Mutations in a nanobody designed against a Bacillaceae aspartyl protease family protein

The nanobody covers a hydrophobic patch of β-strand side chains on its target, an aspartyl protease family protein from Bacillaceae, together with neighboring loops and a short, acidic helix. The structures and binding effects described here are computed predictions, and none has been measured.

Target sequence: MKNLIEEDGVLLTEMAMTNAGNELNLQRVLVNTGVKNTVISSDAALKLGLITDEVDTDNKEVEFIKIGNITIHDFEVGIFSIDELQGYDGILGIDFLKKVGAVINLGSLTLYKANVK

Starting nanobody (VHH): QVQLQESGGGLVQAGGSLRLSCAASGTILSSNITGWYRQAPGKEREFVATIMFNGLTNYADSVKGRFTISRDNAKNTVYLQMNSLKPEDTAVYYCAVADLNGRVERYWGQGTQVTVSS

Predicted complex (target, then binder):
Amino acid sequence: MKNLIEEDGVLLTEMAMTNAGNELNLQRVLVNTGVKNTVISSDAALKLGLITDEVDTDNKEVEFIKIGNITIHDFEVGIFSIDELQGYDGILGIDFLKKVGAVINLGSLTLYKANVK
Amino acid sequence: QVQLQESGGGLVQAGGSLRLSCAASGTILSSNITGWYRQAPGKEREFVATIMFNGLTNYADSVKGRFTISRDNAKNTVYLQMNSLKPEDTAVYYCAVADLNGRVERYWGQGTQVTVSS
Repeated sequence: MKNLIEEDGVLLTEMAMTNAGNELNLQRVLVNTGVKNTVISSDAALKLGLITDEVDTDNKEVEFIKIGNITIHDFEVGIFSIDELQGYDGILGIDFLKKVGAVINLGSLTLYKANVK
Repeated sequence: QVQLQESGGGLVQAGGSLRLSCAASGTILSSNITGWYRQAPGKEREFVATIMFNGLTNYADSVKGRFTISRDNAKNTVYLQMNSLKPEDTAVYYCAVADLNGRVERYWGQGTQVTVSS
């Protein structure tokens, strides 16, 4: 279970990522069910070893992602500049949320994986 | 299939104003991130302004307070209002969309020339 932050009408989460022996905790990731594809900043992608040059804009597969009790391996993300992302570290889209079976509880401002029961 | 068409460029005296338009087809700008970029002769393309699907905007420091990005959702069009123009603003201005809902790619227009004479 992960506590969300509401800021000016948007929902933010932290998201831990591991790739190529690098670990990074993205601090300000928009959670948005109205966006199809998950993306991260080119700065984050560089630090994770997903790209070696900011001109590389191909989608990249991240080895491991963790948000509270939500985990996923080998997940594809898009890459945009921090300027395009308005200073946010990324956008968590419906592709991720559906794949992991996420629950967004707006009453408690939490994000978690649903119990299988 | 995504097409972006810029218009509104031209020659203007320093201190003057221009309004650029970017009309889109094959994508919905209100669902994506749209921006303006510029490239002066002999320089790399640089960021000018973006508008996000939720209406949040961001500007390069060099244009803050002088340029305003806006979107008309009914016309699927993004604008750049450029006031207090300087000779340093002379460049080809490009519209671009970061598509979050189809293939995750950046699409560019052909560009429109802005020339600011002193």

Numbering is sequential along each chain and follows no antibody scheme. Residues belong to the nanobody unless identified as the target's. Each candidate is made from, and compared with, the parent sequence, meaning the best design so far.

(1) Glu105Tyr replaces a CDR3 glutamate that grazes target Phe80. Predicted affinity is essentially unchanged, and the parent sequence stays. Tyrosine also only grazes that ring, suggesting that the position is too peripheral to exploit an aromatic side chain.

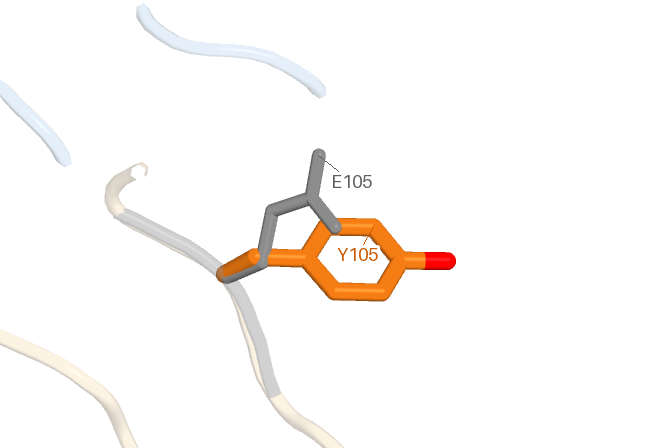
Glu105Tyr is shown with the old side chain gray and the new one orange; target residues, otherwise blue, are too distant to appear. In every panel, a dashed line is a polar contact in that particular model; a bond that most other predictions lack is treated as absent in the text.

(2) Gly102Leu alters a CDR3 glycine whose backbone hydrogen-bonds to target Asn37. It is predicted to be tolerated but is not adopted. Leucine finds no stable partner, and Asn101 and Arg106 lose some packing. New contacts, of Ile33 with target Phe80 and of Val104 with target Val39 and Gly78, may compensate.

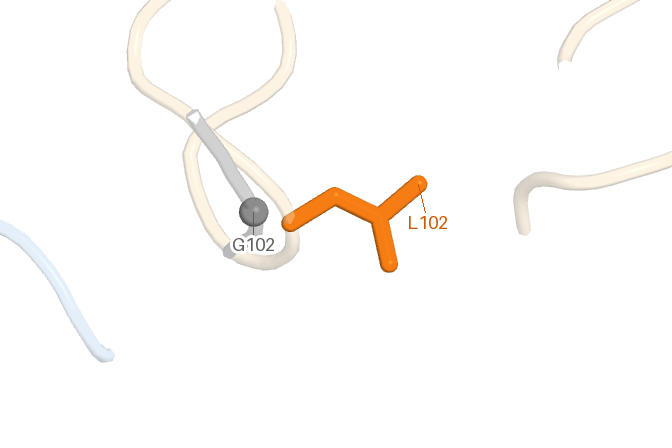
Gly102Leu is shown with no target residue in range.

(3) Ile51Pro changes a CDR2 residue in marginal contact with target Gln86. Predicted affinity decreases sharply, and no reliable complex is obtained. Proline lacks an amide hydrogen and may distort the strand carrying the contact residues Thr50 and Met52.

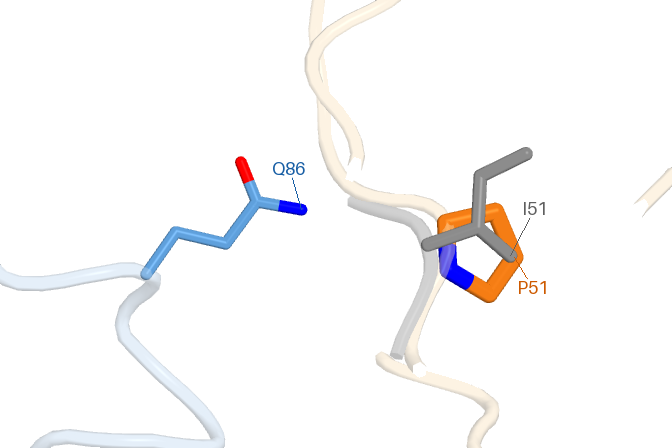
Ile51Pro is shown with target Gln86.

(4) Ile33Gln puts an amide in CDR1, where isoleucine rests against target Glu84. The mutation is predicted to be severely damaging. The nanobody cannot be placed with confidence; a compact hydrophobic side chain may be needed here to support the binding loops.

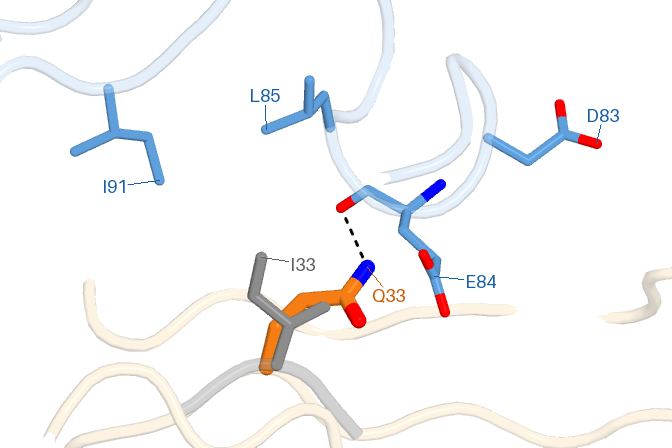
Ile33Gln is shown with target Asp83, Glu84, Leu85 and Ile91.

(5) Met52Leu, Asn58Tyr and Ala98Tyr are combined. In CDR2, Met52 lies against target Leu30, Leu85 and Gln86, and Asn58 meets target Gln86 through packing and a backbone hydrogen bond; in CDR3, Ala98 touches target Phe80. Predicted affinity decreases. Tyr58 reaches target Tyr88 and Tyr98 hydrogen-bonds to the backbone of target Ile79, but Leu52 retains only target Leu85, and positions 50, 56 and 58 lose their hydrogen bonds to target Gln86. These losses apparently outweigh the added aromatic contacts.

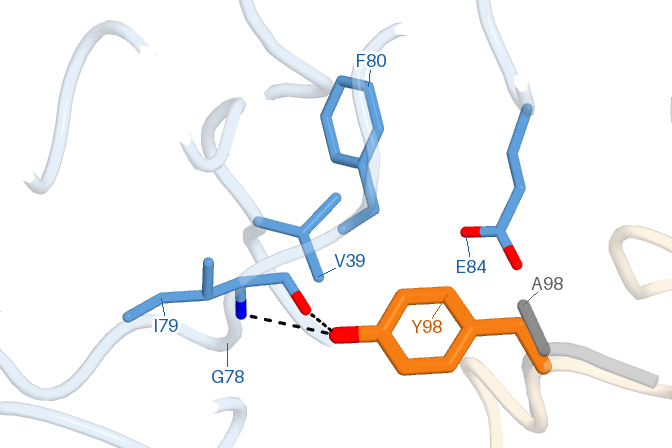
Ala98Tyr is shown with target Val39, Gly78, Ile79, Phe80 and Glu84.

(6) Ile33Tyr, Thr57Arg and Asn58Arg replace the isoleucine beside target Glu84 and two CDR2 residues at target Gln86, which Thr57 only brushes. A large decrease in affinity is predicted, with no dependable binding geometry. Bulk at position 33 or the adjacent positive charges could be responsible.

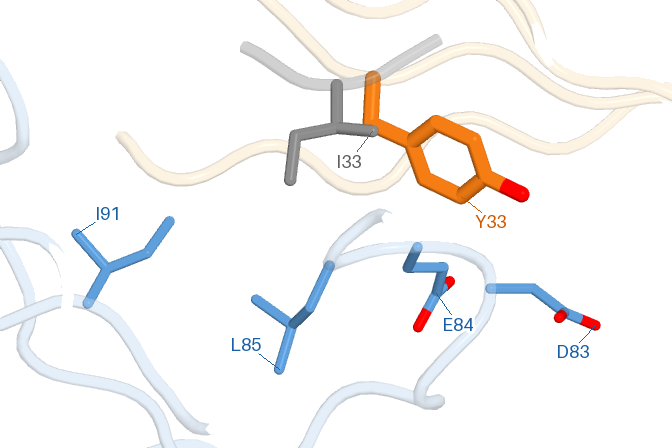
Ile33Tyr is shown with target Asp83, Glu84, Leu85 and Ile91.

(7) Met52Ile alone replaces the methionine spanning target Leu30, Leu85 and Gln86. This is predicted to be damaging. Only the contact with target Gln86 survives, probably because the shorter, branched side chain lacks methionine's reach, as leucine does in candidate 5.

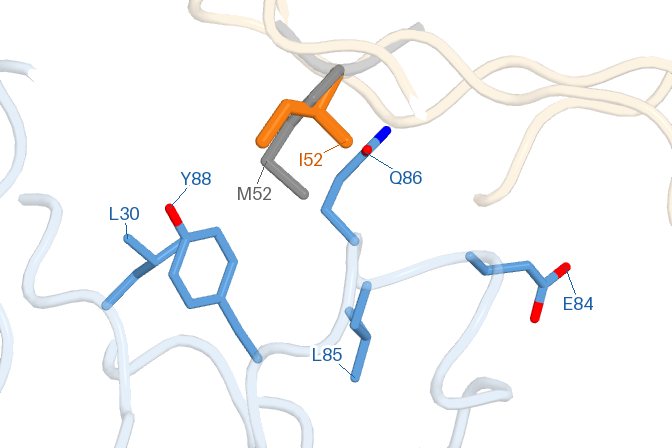
Met52Ile is shown with target Leu30, Leu85, Gln86 and Tyr88.

(8) Arg106Thr removes a CDR3 arginine that lies against target Phe80 and Glu84 and forms a salt bridge with the latter. Predicted affinity increases, and this candidate becomes the parent sequence. Threonine hydrogen-bonds to target Glu84, while Met52 gains target Tyr88 and Val104 gains target Gly78. The smaller residue may let the nanobody settle more favorably, and an exposed salt bridge often contributes little once desolvation is paid for.

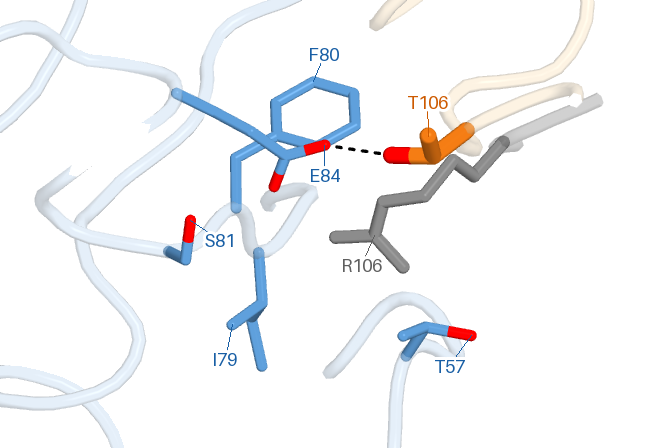
Arg106Thr is shown with target Thr57, Ile79, Phe80, Ser81 and Glu84.

(9) Asn101Gln lengthens a CDR3 amide that hydrogen-bonds to the backbone of target Lys36. Predicted affinity holds level, so the parent sequence is retained. Glutamine also bonds to the backbone of target Gly34, a gain perhaps offset by its greater flexibility.

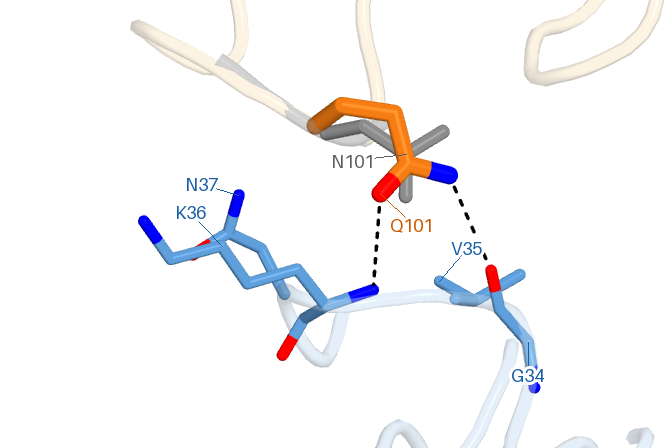
Asn101Gln is shown with target Gly34, Val35, Lys36 and Asn37.

(10) Ile33His, Met52Tyr and Asn58His introduce rings where Ile33 meets target Glu84, Met52 spans target Leu30, Leu85, Gln86 and Tyr88, and Asn58 touches target Gln86. The combination is predicted to be highly damaging. No credible complex emerges, possibly because the rings crowd the target helix.

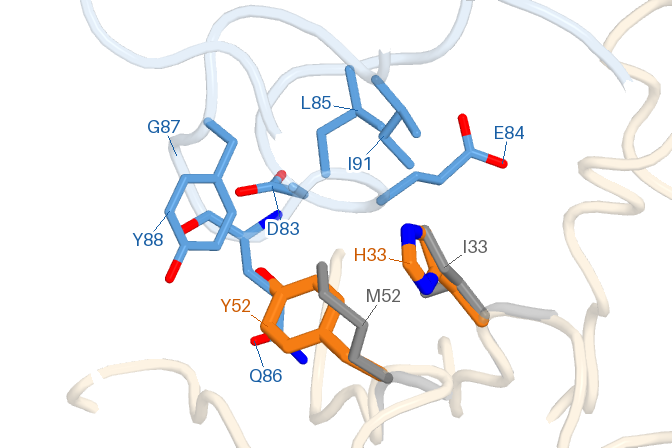
Met52Tyr and Ile33His are overlaid on the earlier design's pose, with target Asp83 through Tyr88 and Ile91.

(11) Phe53Ile, Asn54Ala and Gly102Asn come together. In CDR2, Phe53 covers target Val35 and Ile91 and Asn54 skims target Val10; Gly102 bonds to target Asn37. Predicted affinity decreases greatly. Ile53 loses target Ile91, Ala54 has no persistent contact, and Asn102 loses the backbone bond. Since leucine is tolerated at position 102, the missing aromatic ring is a plausible cause, although it is not tested alone.

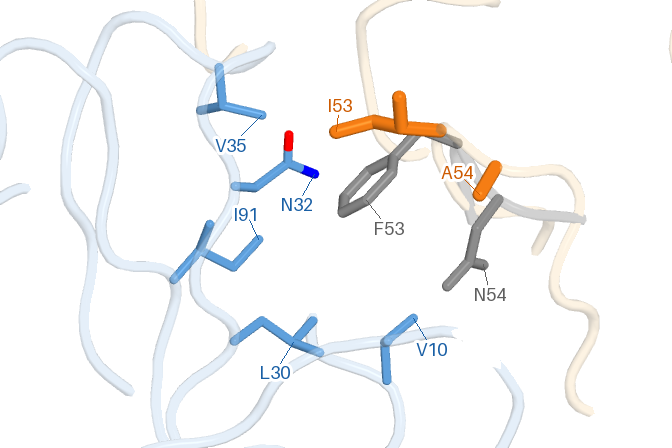
Phe53Ile and Asn54Ala are shown with target Val10, Leu30, Asn32, Val35 and Ile91.

(12) Glu105Asp shortens the acidic side chain at the edge of target Phe80. The change is predicted to be tolerated and is not kept. Aspartate makes only glancing contact with target Thr57 and Phe80, and Val104 loses target Gly78. Position 105 again appears peripheral.

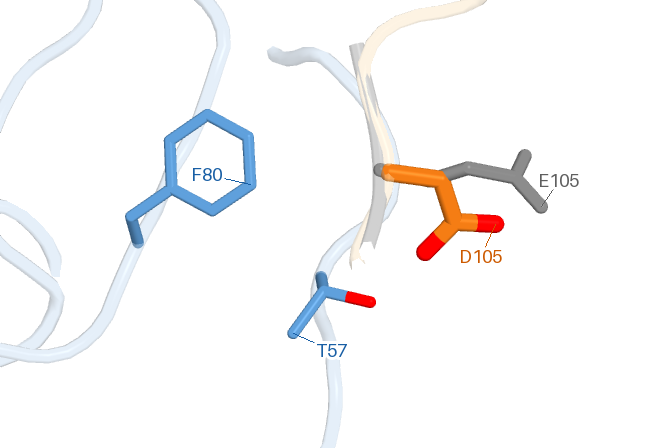
Glu105Asp is shown with target Thr57 and Phe80.

(13) Asp99Ala, Leu100Val and Glu105Asp all fall in CDR3. Both acidic residues scarcely reach target Phe80, whereas Leu100 sits among target Val35, Val39, Phe80 and Ile91, its backbone hydrogen-bonded to target Asn37. Predicted affinity decreases steeply, and the binding mode becomes uncertain. Valine may underfill this hydrophobic site, or Asp99 may help shape the loop; Glu105Asp alone is neutral.

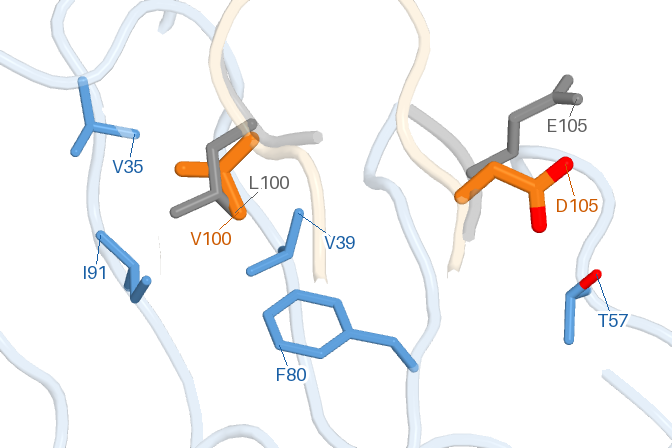
Leu100Val and Glu105Asp are shown with target Val35, Val39, Thr57, Phe80 and Ile91.

(14) Asn54Leu replaces the amide that skims target Val10. No appreciable change in affinity is predicted, and the parent sequence stands. Leucine merely brushes target Gly9 and Val10, probably burying little surface. Phe53 picks up target Leu30, while Met52 loses target Leu30 and Tyr88.

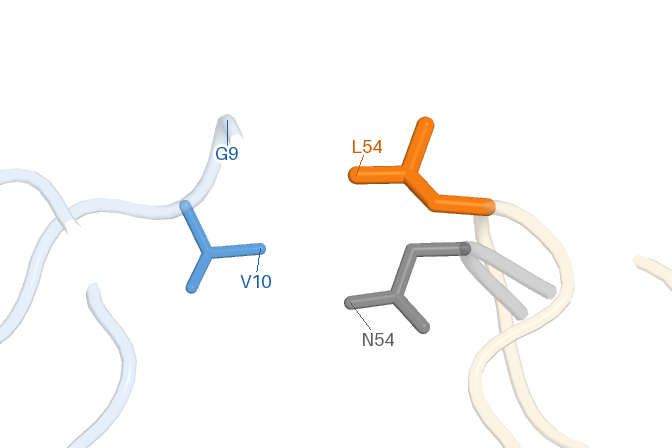
Asn54Leu is shown with target Gly9 and Val10.

(15) Met52Ile, Asn54Leu and Ala98Leu alter the methionine over target Leu30 and Leu85, the asparagine near target Val10 and the alanine on target Phe80. Together they are predicted to be damaging. Leu98 and framework Tyr37 engage target Glu84 as Ile33 and Thr106 release it, and Ile52 again keeps only target Gln86. Met52Ile, unfavorable by itself, could account for the decrease.

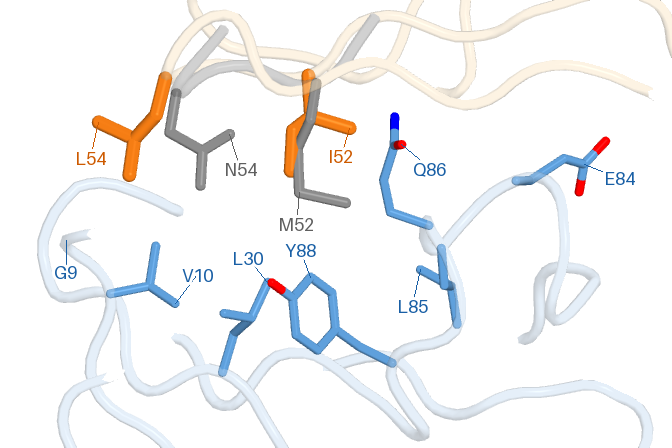
Met52Ile and Asn54Leu are shown with target residues including Val10, Leu30, Leu85 and Gln86.

(16) Met52Ile, Thr57Asn and Gly102Asn change the same methionine, the threonine bordering target Gln86 and the glycine bonded to target Asn37. Predicted affinity decreases markedly. Ile52 contacts only target Gln86, and both asparagines are marginal at the interface. The loss exceeds that of candidate 7, suggesting a further cost from one or both asparagines.

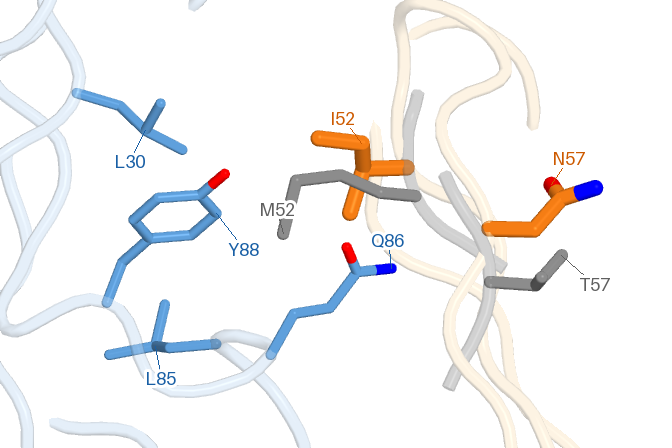
Met52Ile and Thr57Asn are shown with target Leu30, Leu85, Gln86 and Tyr88.

(17) Thr50Ile, Leu56Ala and Leu100Ile affect two CDR2 residues hydrogen-bonded to target Gln86, Leu56 through its backbone, and the leucine in the hydrophobic site beside target Phe80. This candidate is predicted to be strongly damaging. Ile50 leans on target Glu84, but both bonds to target Gln86 disappear. Ile100 keeps its backbone bonds yet loses target Val39 and Ile91. Lost polar anchoring and a poorer hydrophobic fit may both contribute.

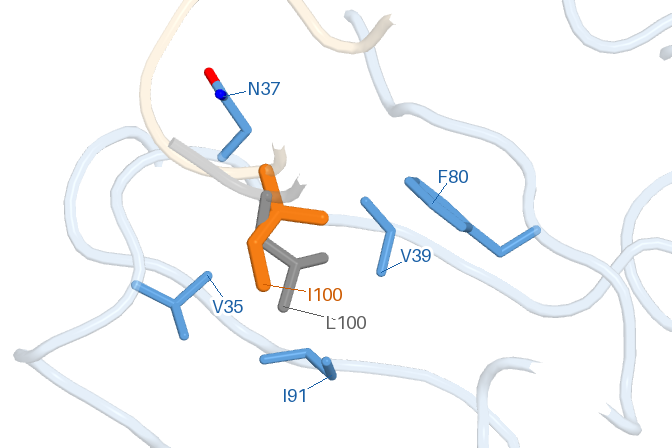
Leu100Ile is shown with target Val35, Asn37, Val39, Phe80 and Ile91.

(18) Ala98Phe, Asn101Gln and Gly102Asp change CDR3 residues that contact target Phe80, Lys36 and Asn37, respectively. The set is predicted to be advantageous, and all three enter the parent sequence. Phe98 lies against target Phe80 and Glu84, Gln101 hydrogen-bonds to target Gly34 and Asn37, and Asp102 makes little contact. Tyr37 replaces Thr106 in bonding to target Glu84, and Val104 gains target Val39, though Leu100 loses target Ile91. Fuller packing around target Phe80 may explain the gain, but only Asn101Gln has been tried alone, without effect.

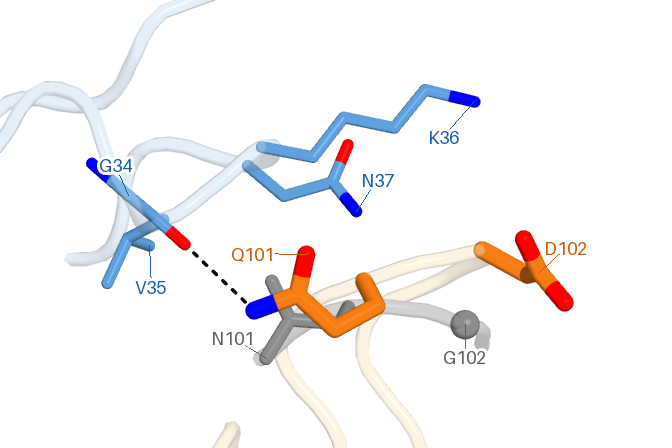
Asn101Gln and Gly102Asp are shown with target Gly34, Val35, Lys36 and Asn37.

(19) Asn58Ser shrinks a side chain resting on target Gln86. Predicted affinity increases, and the mutation is kept. Serine preserves that contact, while Thr50 loses a hydrogen bond to the backbone of target Asp83. The contacts do not explain the improvement.

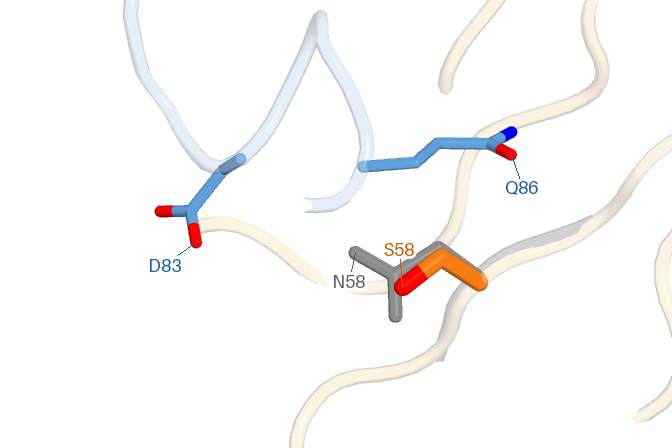
Asn58Ser is shown with target Asp83 and Gln86.

Candidate 19 is the best design overall, carrying Asn58Ser, Ala98Phe, Asn101Gln, Gly102Asp and Arg106Thr. Its predicted affinity is far above that of the starting nanobody, and its interface is modelled with confidence.

Final sequence: QVQLQESGGGLVQAGGSLRLSCAASGTILSSNITGWYRQAPGKEREFVATIMFNGLTSYADSVKGRFTISRDNAKNTVYLQMNSLKPEDTAVYYCAVFDLQDRVETYWGQGTQVTVSS

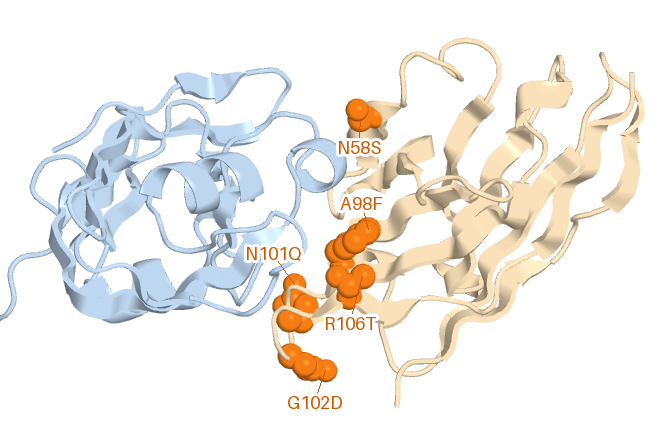
The final complex is shown with the target pale blue, the nanobody pale orange and the mutated side chains as orange spheres.

The predictions favor a binder that covers this target's hydrophobic patch with well-matched shapes: flexible Met52 over target Leu30, Leu85 and Tyr88, aromatic Phe53 on target Val35 and Ile91, and Phe98, Leu100 and Val104 around target Phe80. Hydrogen bonds secure the edges, from Thr50 and the Leu56 backbone to target Gln86, from the CDR3 backbone to target Asn37, and from Tyr37 to target Glu84. Small hydroxyl-bearing residues are preferred at positions 58 and 106, while positions 54 and 105 accept the single mutations tried. The predictions disfavor proline at 51, branched side chains at 52 and polar or aromatic replacements for Ile33. On the weaker evidence of combined mutations, they also disfavor β-branched residues at 53 and 100.